User: An asparagine in a loop, flanked by methionine and glycine, marks this site on a SirA family protein from Clostridia. The binder is an antibody Fv.

Target, possibly one domain of the protein: MHEIDCLGDMCPIPIMKLKQCREIKEHGGQIKLVTDHSCVVESIGSYCRKMHLKMETVEPMNGIWELYITV

Starting design: VH: QVQLQQSAAELARPGASVKMSCKASGYTFTSYFMHWVKQRPGQGLEWIGYISPRYGKIEYNQNFKDKTTLTADKSSSTAYMQLNSLTSEDSAVYYCARGDGRRGLDYWGQGTLVTVSA VL: DIVLTQSPASLAVSLGQRATISCRASESLLESGANKLNWFQQTPGQPPKLLIYGASKLHSGVPARFSGSGSGTDFSLNIHPMEEDDTAMYFCQQGFNRRYTFGGGTKLEIK

Predicted starting complex, target first:
Amino acid sequence: MHEIDCLGDMCPIPIMKLKQCREIKEHGGQIKLVTDHSCVVESIGSYCRKMHLKMETVEPMNGIWELYITV
Amino acid sequence: QVQLQQSAAELARPGASVKMSCKASGYTFTSYFMHWVKQRPGQGLEWIGYISPRYGKIEYNQNFKDKTTLTADKSSSTAYMQLNSLTSEDSAVYYCARGDGRRGLDYWGQGTLVTVSA
Amino acid sequence: DIVLTQSPASLAVSLGQRATISCRASESLLESGANKLNWFQQTPGQPPKLLIYGASKLHSGVPARFSGSGSGTDFSLNIHPMEEDDTAMYFCQQGFNRRYTFGGGTKLEIK
Repeated sequence: MHEIDCLGDMCPIPIMKLKQCREIKEHGGQIKLVTDHSCVVESIGSYCRKMHLKMETVEPMNGIWELYITV
Repeated sequence: QVQLQQSAAELARPGASVKMSCKASGYTFTSYFMHWVKQRPGQGLEWIGYISPRYGKIEYNQNFKDKTTLTADKSSSTAYMQLNSLTSEDSAVYYCARGDGRRGLDYWGQGTLVTVSA
Repeated sequence: DIVLTQSPASLAVSLGQRATISCRASESLLESGANKLNWFQQTPGQPPKLLIYGASKLHSGVPARFSGSGSGTDFSLNIHPMEEDDTAMYFCQQGFNRRYTFGGGTKLEIK
């Protein structure tokens, strides 16, 4: 599983990091992205729906989200 | 009951290093960030940085990046801060305080006094 | 860094009256729909105590006579009615983009 640390990253940095990872480019794999901005959850959610990628979201710390994406 | 217990006061000479501790209890240590805050006598509060025990992430105030080292031990639920190359400007009370992504620093330790004198 | 300017630096208020402390930020503290501004109380010899987070949300165990208001760059802490135990230093603190700074503080006393 590829982990992308986006703590402290404002939009649009996290979506840019996601689009650049090998799993997205090669159309396969699992990604864990961590963010502390709700706009990131929304933007990556929209991207995953558009691209037909499965995404699960958990909030293991108040105001911190982990996005689990299957490509 | 949330508690942050800080280590005893330190007396140090210029140029030395000190390492203080902040032992957490009453909550899941990895579910919060641990922040450190400096307060010199009669002055305001300065944010030093935080560490995330869950992710291993450390963020420093730029003014403290070369002065401080933050670590955490998940097995003992203890955060540590080391101050290097001490000067009289480092004489202060140092607080640990926990935080998350939404609320401020909601619980604080009692503080560790550091006194630097020749 | 975002500068927080508190006013007044010192305030004396009669028991039972309203105390108002202002905090102005050099940049907007609104981040993803939430104002990243908190208020702390510090009595001599004690660590700071969280009163208000998110500009207006009361922290657990804090009396309802404390309230916060404001958005963007201008924020206020209100204490009504003023009680003897409220004599303390008060600090605003911001956490926008996790670059934390504190205001210079306001000393509040009983008149």

How should I read the swaps?

Expert: All structures and binding effects come from a prediction model, so they are plausible estimates rather than measurements. Each step is compared with the parent sequence, the best design so far. Numbering runs sequentially along each chain, not by an antibody scheme.

User: What happens with heavy p.Arg102Met and light p.Arg98Asn?

Expert: Predicted binding is much weaker. In the parent sequence, Arg102 in CDR-H3 forms a salt bridge with target Glu59 and a hydrogen bond with target Asn62, while Arg98 in CDR-L3 pairs with target Asp36. The variant cannot be placed reliably. Lost charge pairing may explain this, but neither swap is isolated.

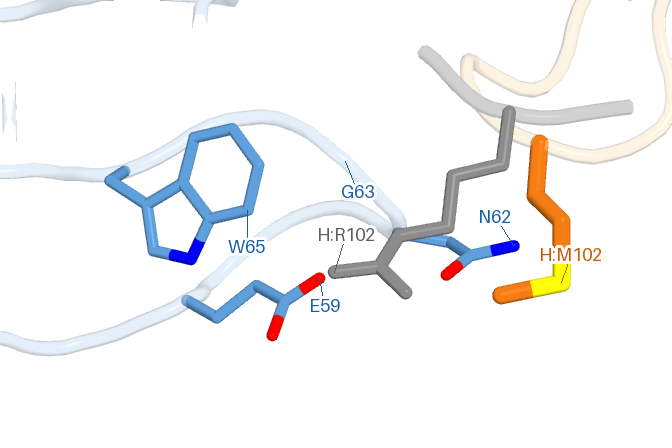
Heavy p.Arg102Met overlaid on the parent pose, with the old side chain gray, the new one orange, and target Glu59, Asn62, Gly63 and Trp65 blue. In every panel, a dashed line is a polar contact in that particular model; the description keeps to bonds found in a majority of the models.

User: And heavy p.Phe33Lys with heavy p.Asp100Tyr?

Expert: The predicted effect is strongly negative. Phe33 in CDR-H1 rests against target Met61 and Ile64, and Asp100 in CDR-H3 hydrogen-bonds to target Asn62. No dependable binding mode remains. Either a charge on that nonpolar patch or a bulky ring beside the asparagine could be responsible.

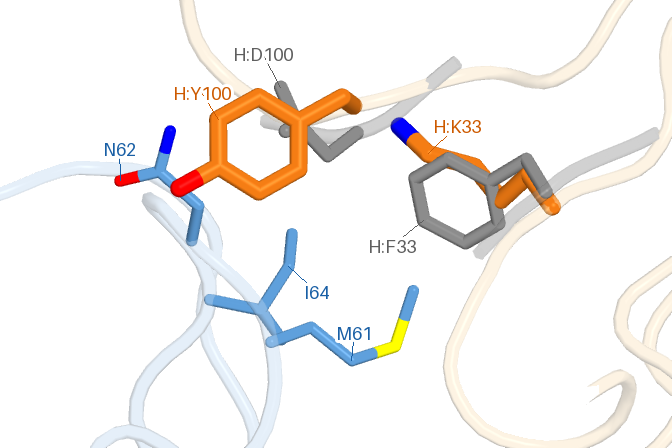
Heavy p.Phe33Lys and p.Asp100Tyr overlaid on the parent pose, with target Met61, Asn62 and Ile64.

User: What does heavy p.Gly101Pro do?

Expert: Predicted binding is essentially unchanged. This CDR-H3 glycine shares a backbone hydrogen bond with target Asn62. Proline, which lacks an amide hydrogen, instead leans on target Ile64, perhaps compensating, while some light chain packing disappears. A tie leaves the parent sequence in place.

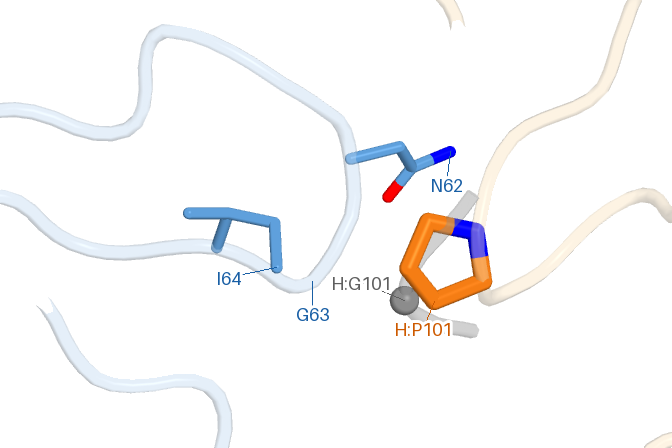
Heavy p.Gly101Pro with target Asn62, Gly63 and Ile64.

User: How about heavy p.Tyr55Gly and heavy p.Arg102Asn?

Expert: This step ranks far worse. Tyr55 in CDR-H2 covers target Val34 and Ile64 and hydrogen-bonds to target Glu66. Glycine removes that ring, and asparagine cannot reproduce the salt bridge to target Glu59. Both losses may matter, though the variant's placement is too uncertain to interpret.

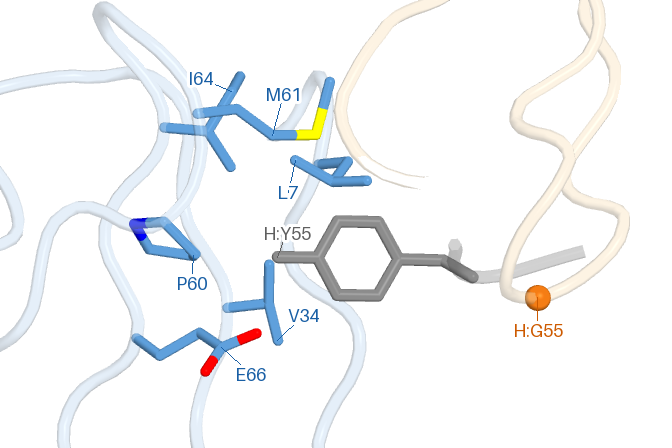
Heavy p.Tyr55Gly overlaid on the parent pose, near target Val34, Ile64 and Glu66.

User: What about heavy p.Ser31Asn and heavy p.Tyr32Trp?

Expert: The pair is predicted to be harmless, with no gain to carry forward. Before and after, these CDR-H1 positions only graze the target around Pro60 and Met61, which probably leaves room for larger side chains.

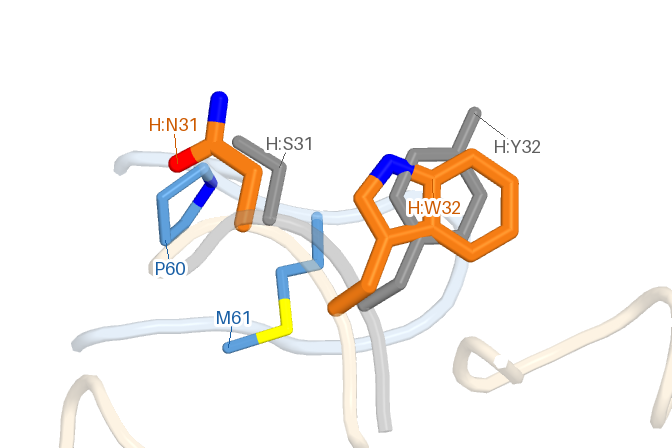
Heavy p.Ser31Asn and p.Tyr32Trp with target Pro60 and Met61.

User: And light p.Arg98Tyr?

Expert: It ranks about the same and is not kept. Arginine touches target Leu7 and Gly8 and forms a salt bridge with target Asp36. Tyrosine lies against that aspartate and hydrogen-bonds to it, suggesting that a neutral donor can replace the charge.

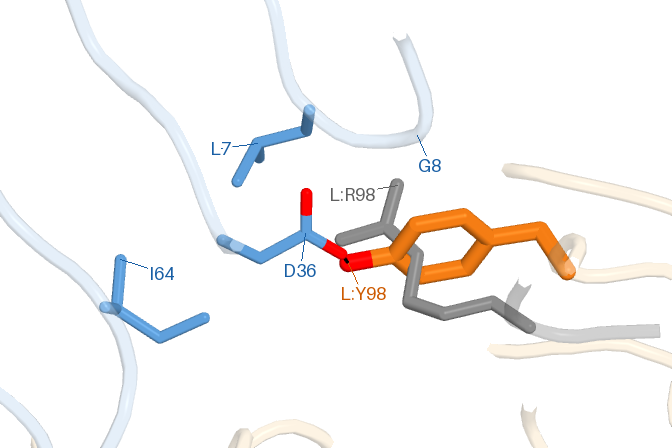
Light p.Arg98Tyr with target Leu7, Gly8, Asp36 and Ile64.

User: What comes of heavy p.Arg54Tyr with light p.Asn97Gly?

Expert: Predicted binding is improved, and both swaps enter the parent sequence. Tyr54 in CDR-H2 retains the packing against target Pro60 and Met61 but gives up a salt bridge to target Glu66. In CDR-L3, Asn97 brushes target Gly8, whereas glycine makes no consistent contact.

Nearby, light Glu31 and Ser32 gain hydrogen bonds to target Ser38, and the light Phe96 backbone gains one to target His37, while light Arg98 stops packing against target Leu7. Glycine may let the light loops settle differently, but the credit cannot be divided between the swaps.

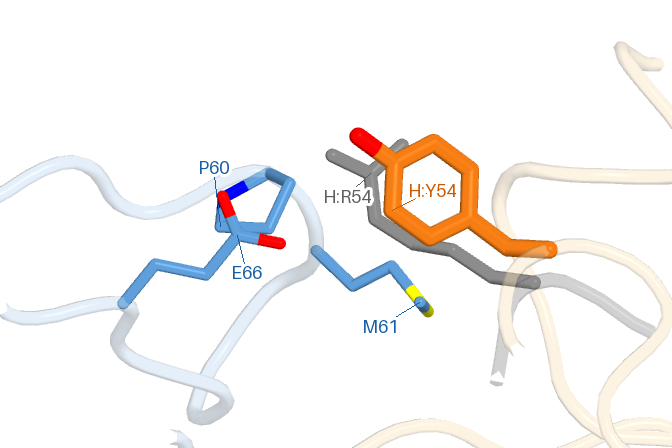
Heavy p.Arg54Tyr with target Pro60, Met61 and Glu66.

User: How does heavy p.Asp100Gln fare?

Expert: The predicted effect is neutral, so aspartate stays. Both side chains sit against target Asn62, suggesting that the charge is dispensable. Changes elsewhere may cancel: for example, heavy Arg102 gains a salt bridge to target Asp36 as light Lys36 loses its hydrogen bond there.

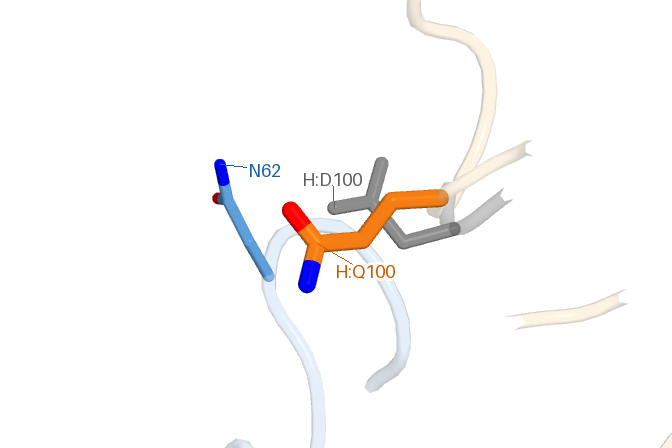
Heavy p.Asp100Gln with target Asn62.

User: And light p.Glu31Asp?

Expert: Predicted binding is much stronger, making this the new parent sequence. The CDR-L1 glutamate hydrogen-bonds to target His37 and the backbone of target Ser38. Aspartate bonds to the backbones of target Ser38 and Cys39, plus that serine's hydroxyl. Light Ser32 also shifts its bond from target Ser38 to the Cys39 backbone. The shorter carboxylate probably fits better at the start of this target helix, where exposed amides welcome a negative charge.

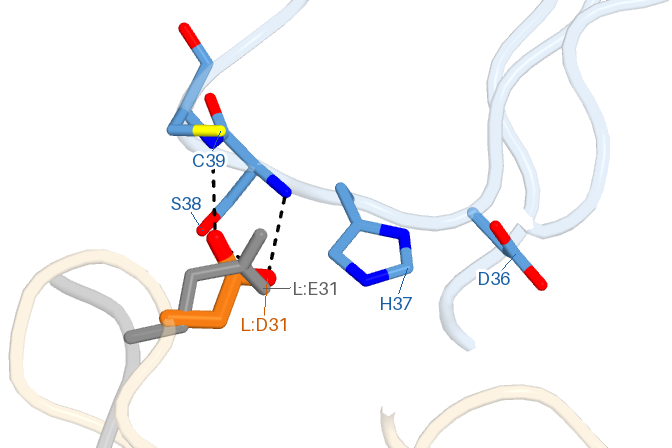
Light p.Glu31Asp with target Asp36, His37, Ser38 and Cys39.

User: What about heavy p.Ser31Ile with light p.Arg98Val?

Expert: Together they rank far worse. Heavy position 31 remains peripheral. Light Arg98 now pairs with target Asp9, although it lies near the positive target Lys17, and valine retains only the contact with target Gly8. Since tyrosine is tolerated earlier, losing a long polar side chain is a plausible cause, but the isoleucine may contribute.

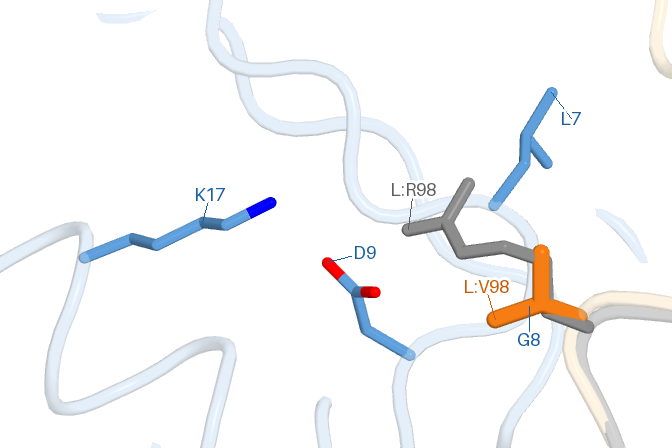
Light p.Arg98Val with target Leu7, Gly8, Asp9 and Lys17.

User: What does heavy p.Phe33Val do?

Expert: Predicted binding is sharply reduced. Phenylalanine now contacts target Leu7 and Met61, and with valine no convincing complex emerges. Valine is nonpolar too, but presumably too short to span the patch.

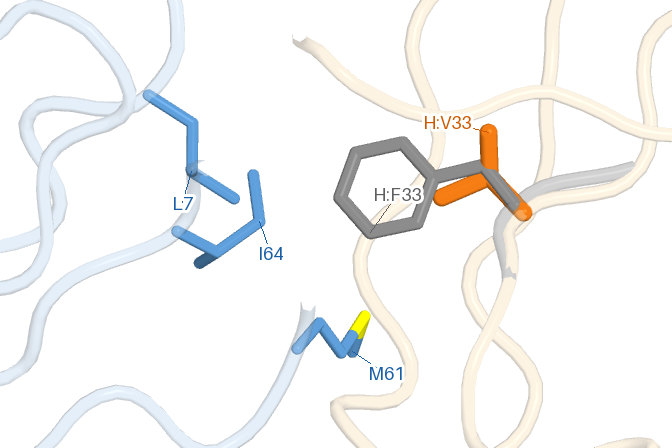
Heavy p.Phe33Val overlaid on the parent pose, with target Leu7, Met61 and Ile64.

User: And heavy p.Gly101Pro combined with light p.Lys36Met?

Expert: The combination is predicted to be harmful. Proline trades the backbone bond to target Asn62 for packing against target Asp36, Gly63 and Ile64, and heavy Phe33 shifts from target Leu7 to Ile64. In CDR-L1, methionine loses lysine's hydrogen bond to the target Asp36 backbone. Proline's earlier neutrality points toward the lysine swap, though the parent sequence has since changed.

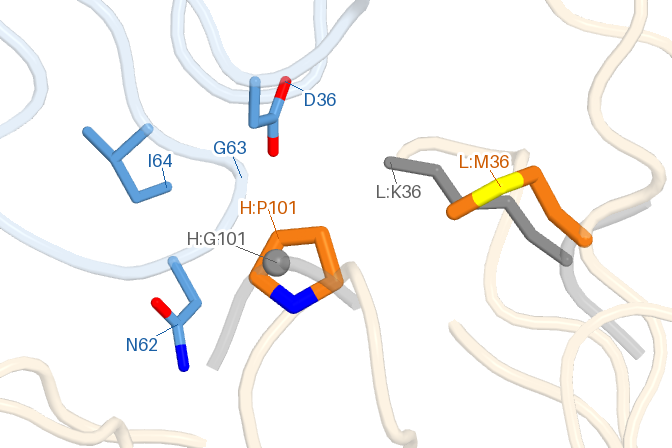
Heavy p.Gly101Pro and light p.Lys36Met with target Asp36, Asn62, Gly63 and Ile64.

User: How about heavy p.Tyr50Ile?

Expert: It ranks far worse. Tyr50 in CDR-H2 only skims target Leu7, isoleucine has no lasting target contact, and heavy Phe33 picks up target Ile64. These contacts do not explain the drop; the tyrosine may support neighboring loops.

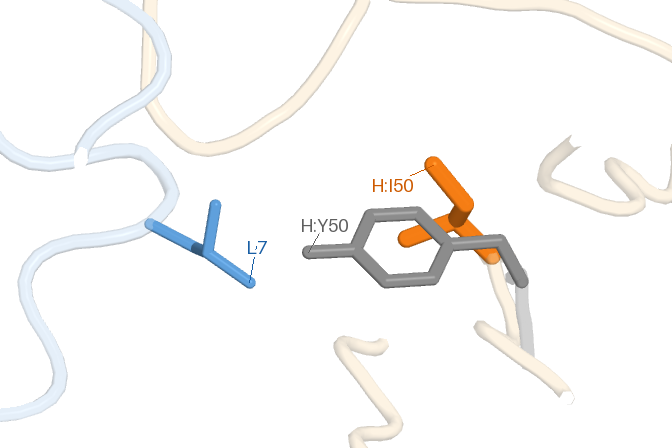
Heavy p.Tyr50Ile with target Leu7.

User: What happens with heavy p.Phe33Ile?

Expert: Predicted binding is weaker. The ring's packing against target Leu7 and Met61 gives way to faint contact with target Met61 and Ile64. As with valine, a smaller branched side chain seems unable to fill the space.

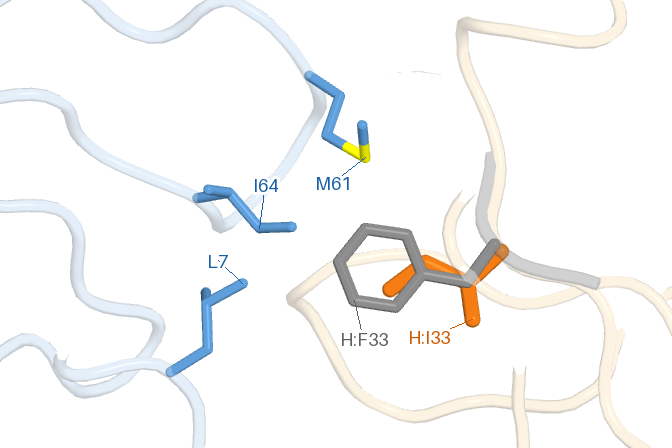
Heavy p.Phe33Ile with target Leu7, Met61 and Ile64.

User: And heavy p.Lys57Asn with light p.Lys36Tyr?

Expert: The predicted effect is strongly negative. Lys57 in CDR-H2 lies along target Leu7 and forms a salt bridge with target Asp5, while light Lys36 bonds to the target Asp36 backbone. The variant has no trustworthy placement. Removing positive charges facing an acidic surface may be the cause, with each swap's share unknown.

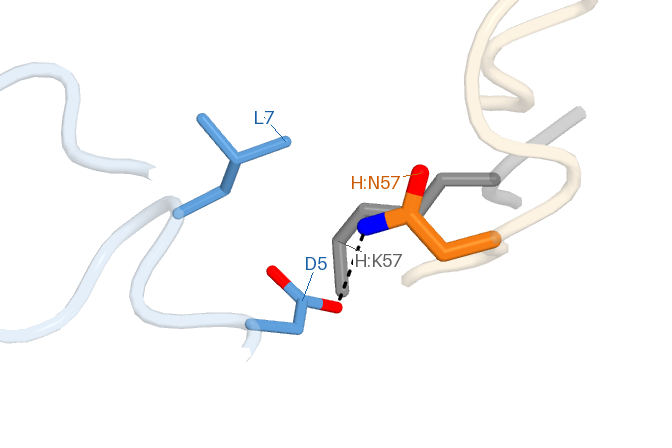
Heavy p.Lys57Asn with target Asp5 and Leu7.

User: What about light p.Gly97Leu?

Expert: Predicted binding is reduced. Glycine hardly reaches target Gly8. Leucine adds packing against target Asp36, but the light Phe96 backbone loses its hydrogen bond to target His37. That bond is also absent with the original asparagine, so glycine may permit the loop shape it requires.

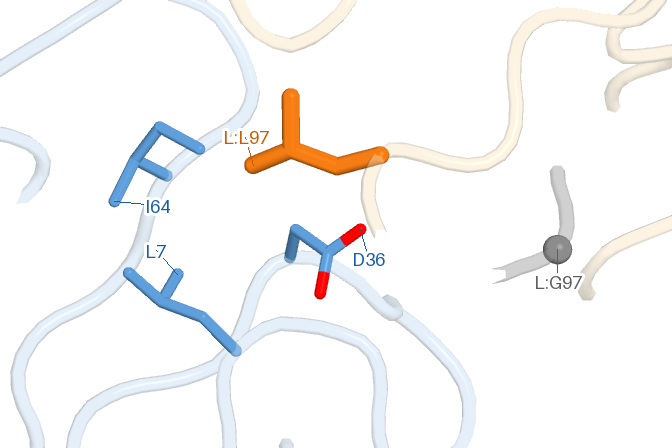
Light p.Gly97Leu, with the old binder overlaid on the new pose, beside target Leu7, Asp36 and Ile64.

User: Which design ranks best overall?

Expert: The one carrying heavy p.Arg54Tyr, light p.Asn97Gly and light p.Glu31Asp. Its predicted binding is much stronger than the starting design's, and its interface is modelled with confidence.

Final design: VH: QVQLQQSAAELARPGASVKMSCKASGYTFTSYFMHWVKQRPGQGLEWIGYISPYYGKIEYNQNFKDKTTLTADKSSSTAYMQLNSLTSEDSAVYYCARGDGRRGLDYWGQGTLVTVSA VL: DIVLTQSPASLAVSLGQRATISCRASESLLDSGANKLNWFQQTPGQPPKLLIYGASKLHSGVPARFSGSGSGTDFSLNIHPMEEDDTAMYFCQQGFGRRYTFGGGTKLEIK

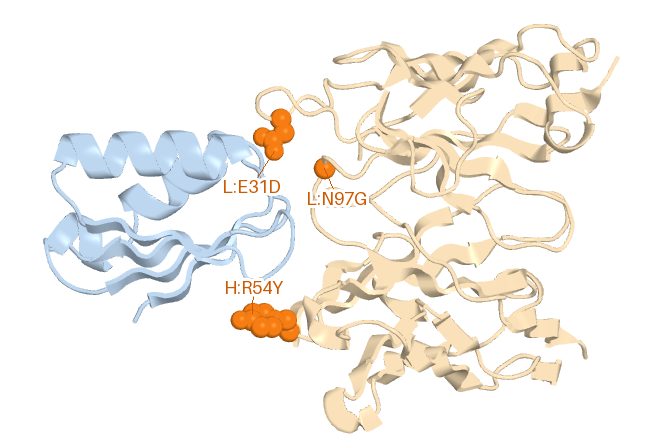
The whole final complex, with the target pale blue, the binder pale orange and side chains that differ from the start as orange spheres.

User: What does this target want from a binder?

Expert: The predictions favor aromatic rings at heavy 33, 54 and 55 over the nonpolar surface formed by target Leu7, Val34, Pro60, Met61 and Ile64. Around it, heavy Lys57 and Arg102 pair with target Asp5 and Glu59, and CDR-H3 hydrogen-bonds to target Asn62.

On the light chain, they favor a short carboxylate at 31 against target Ser38 and Cys39, the clearest single gain, and glycine at 97. Light Lys36 and a long hydrogen bond donor at light 98 also appear useful. Their support, like that for heavy 54, 55, 57 and 102, rests largely on paired swaps.

They disfavor smaller branched residues at heavy 33 or 50, leucine at light 97, and removing interface positive charges in pairs.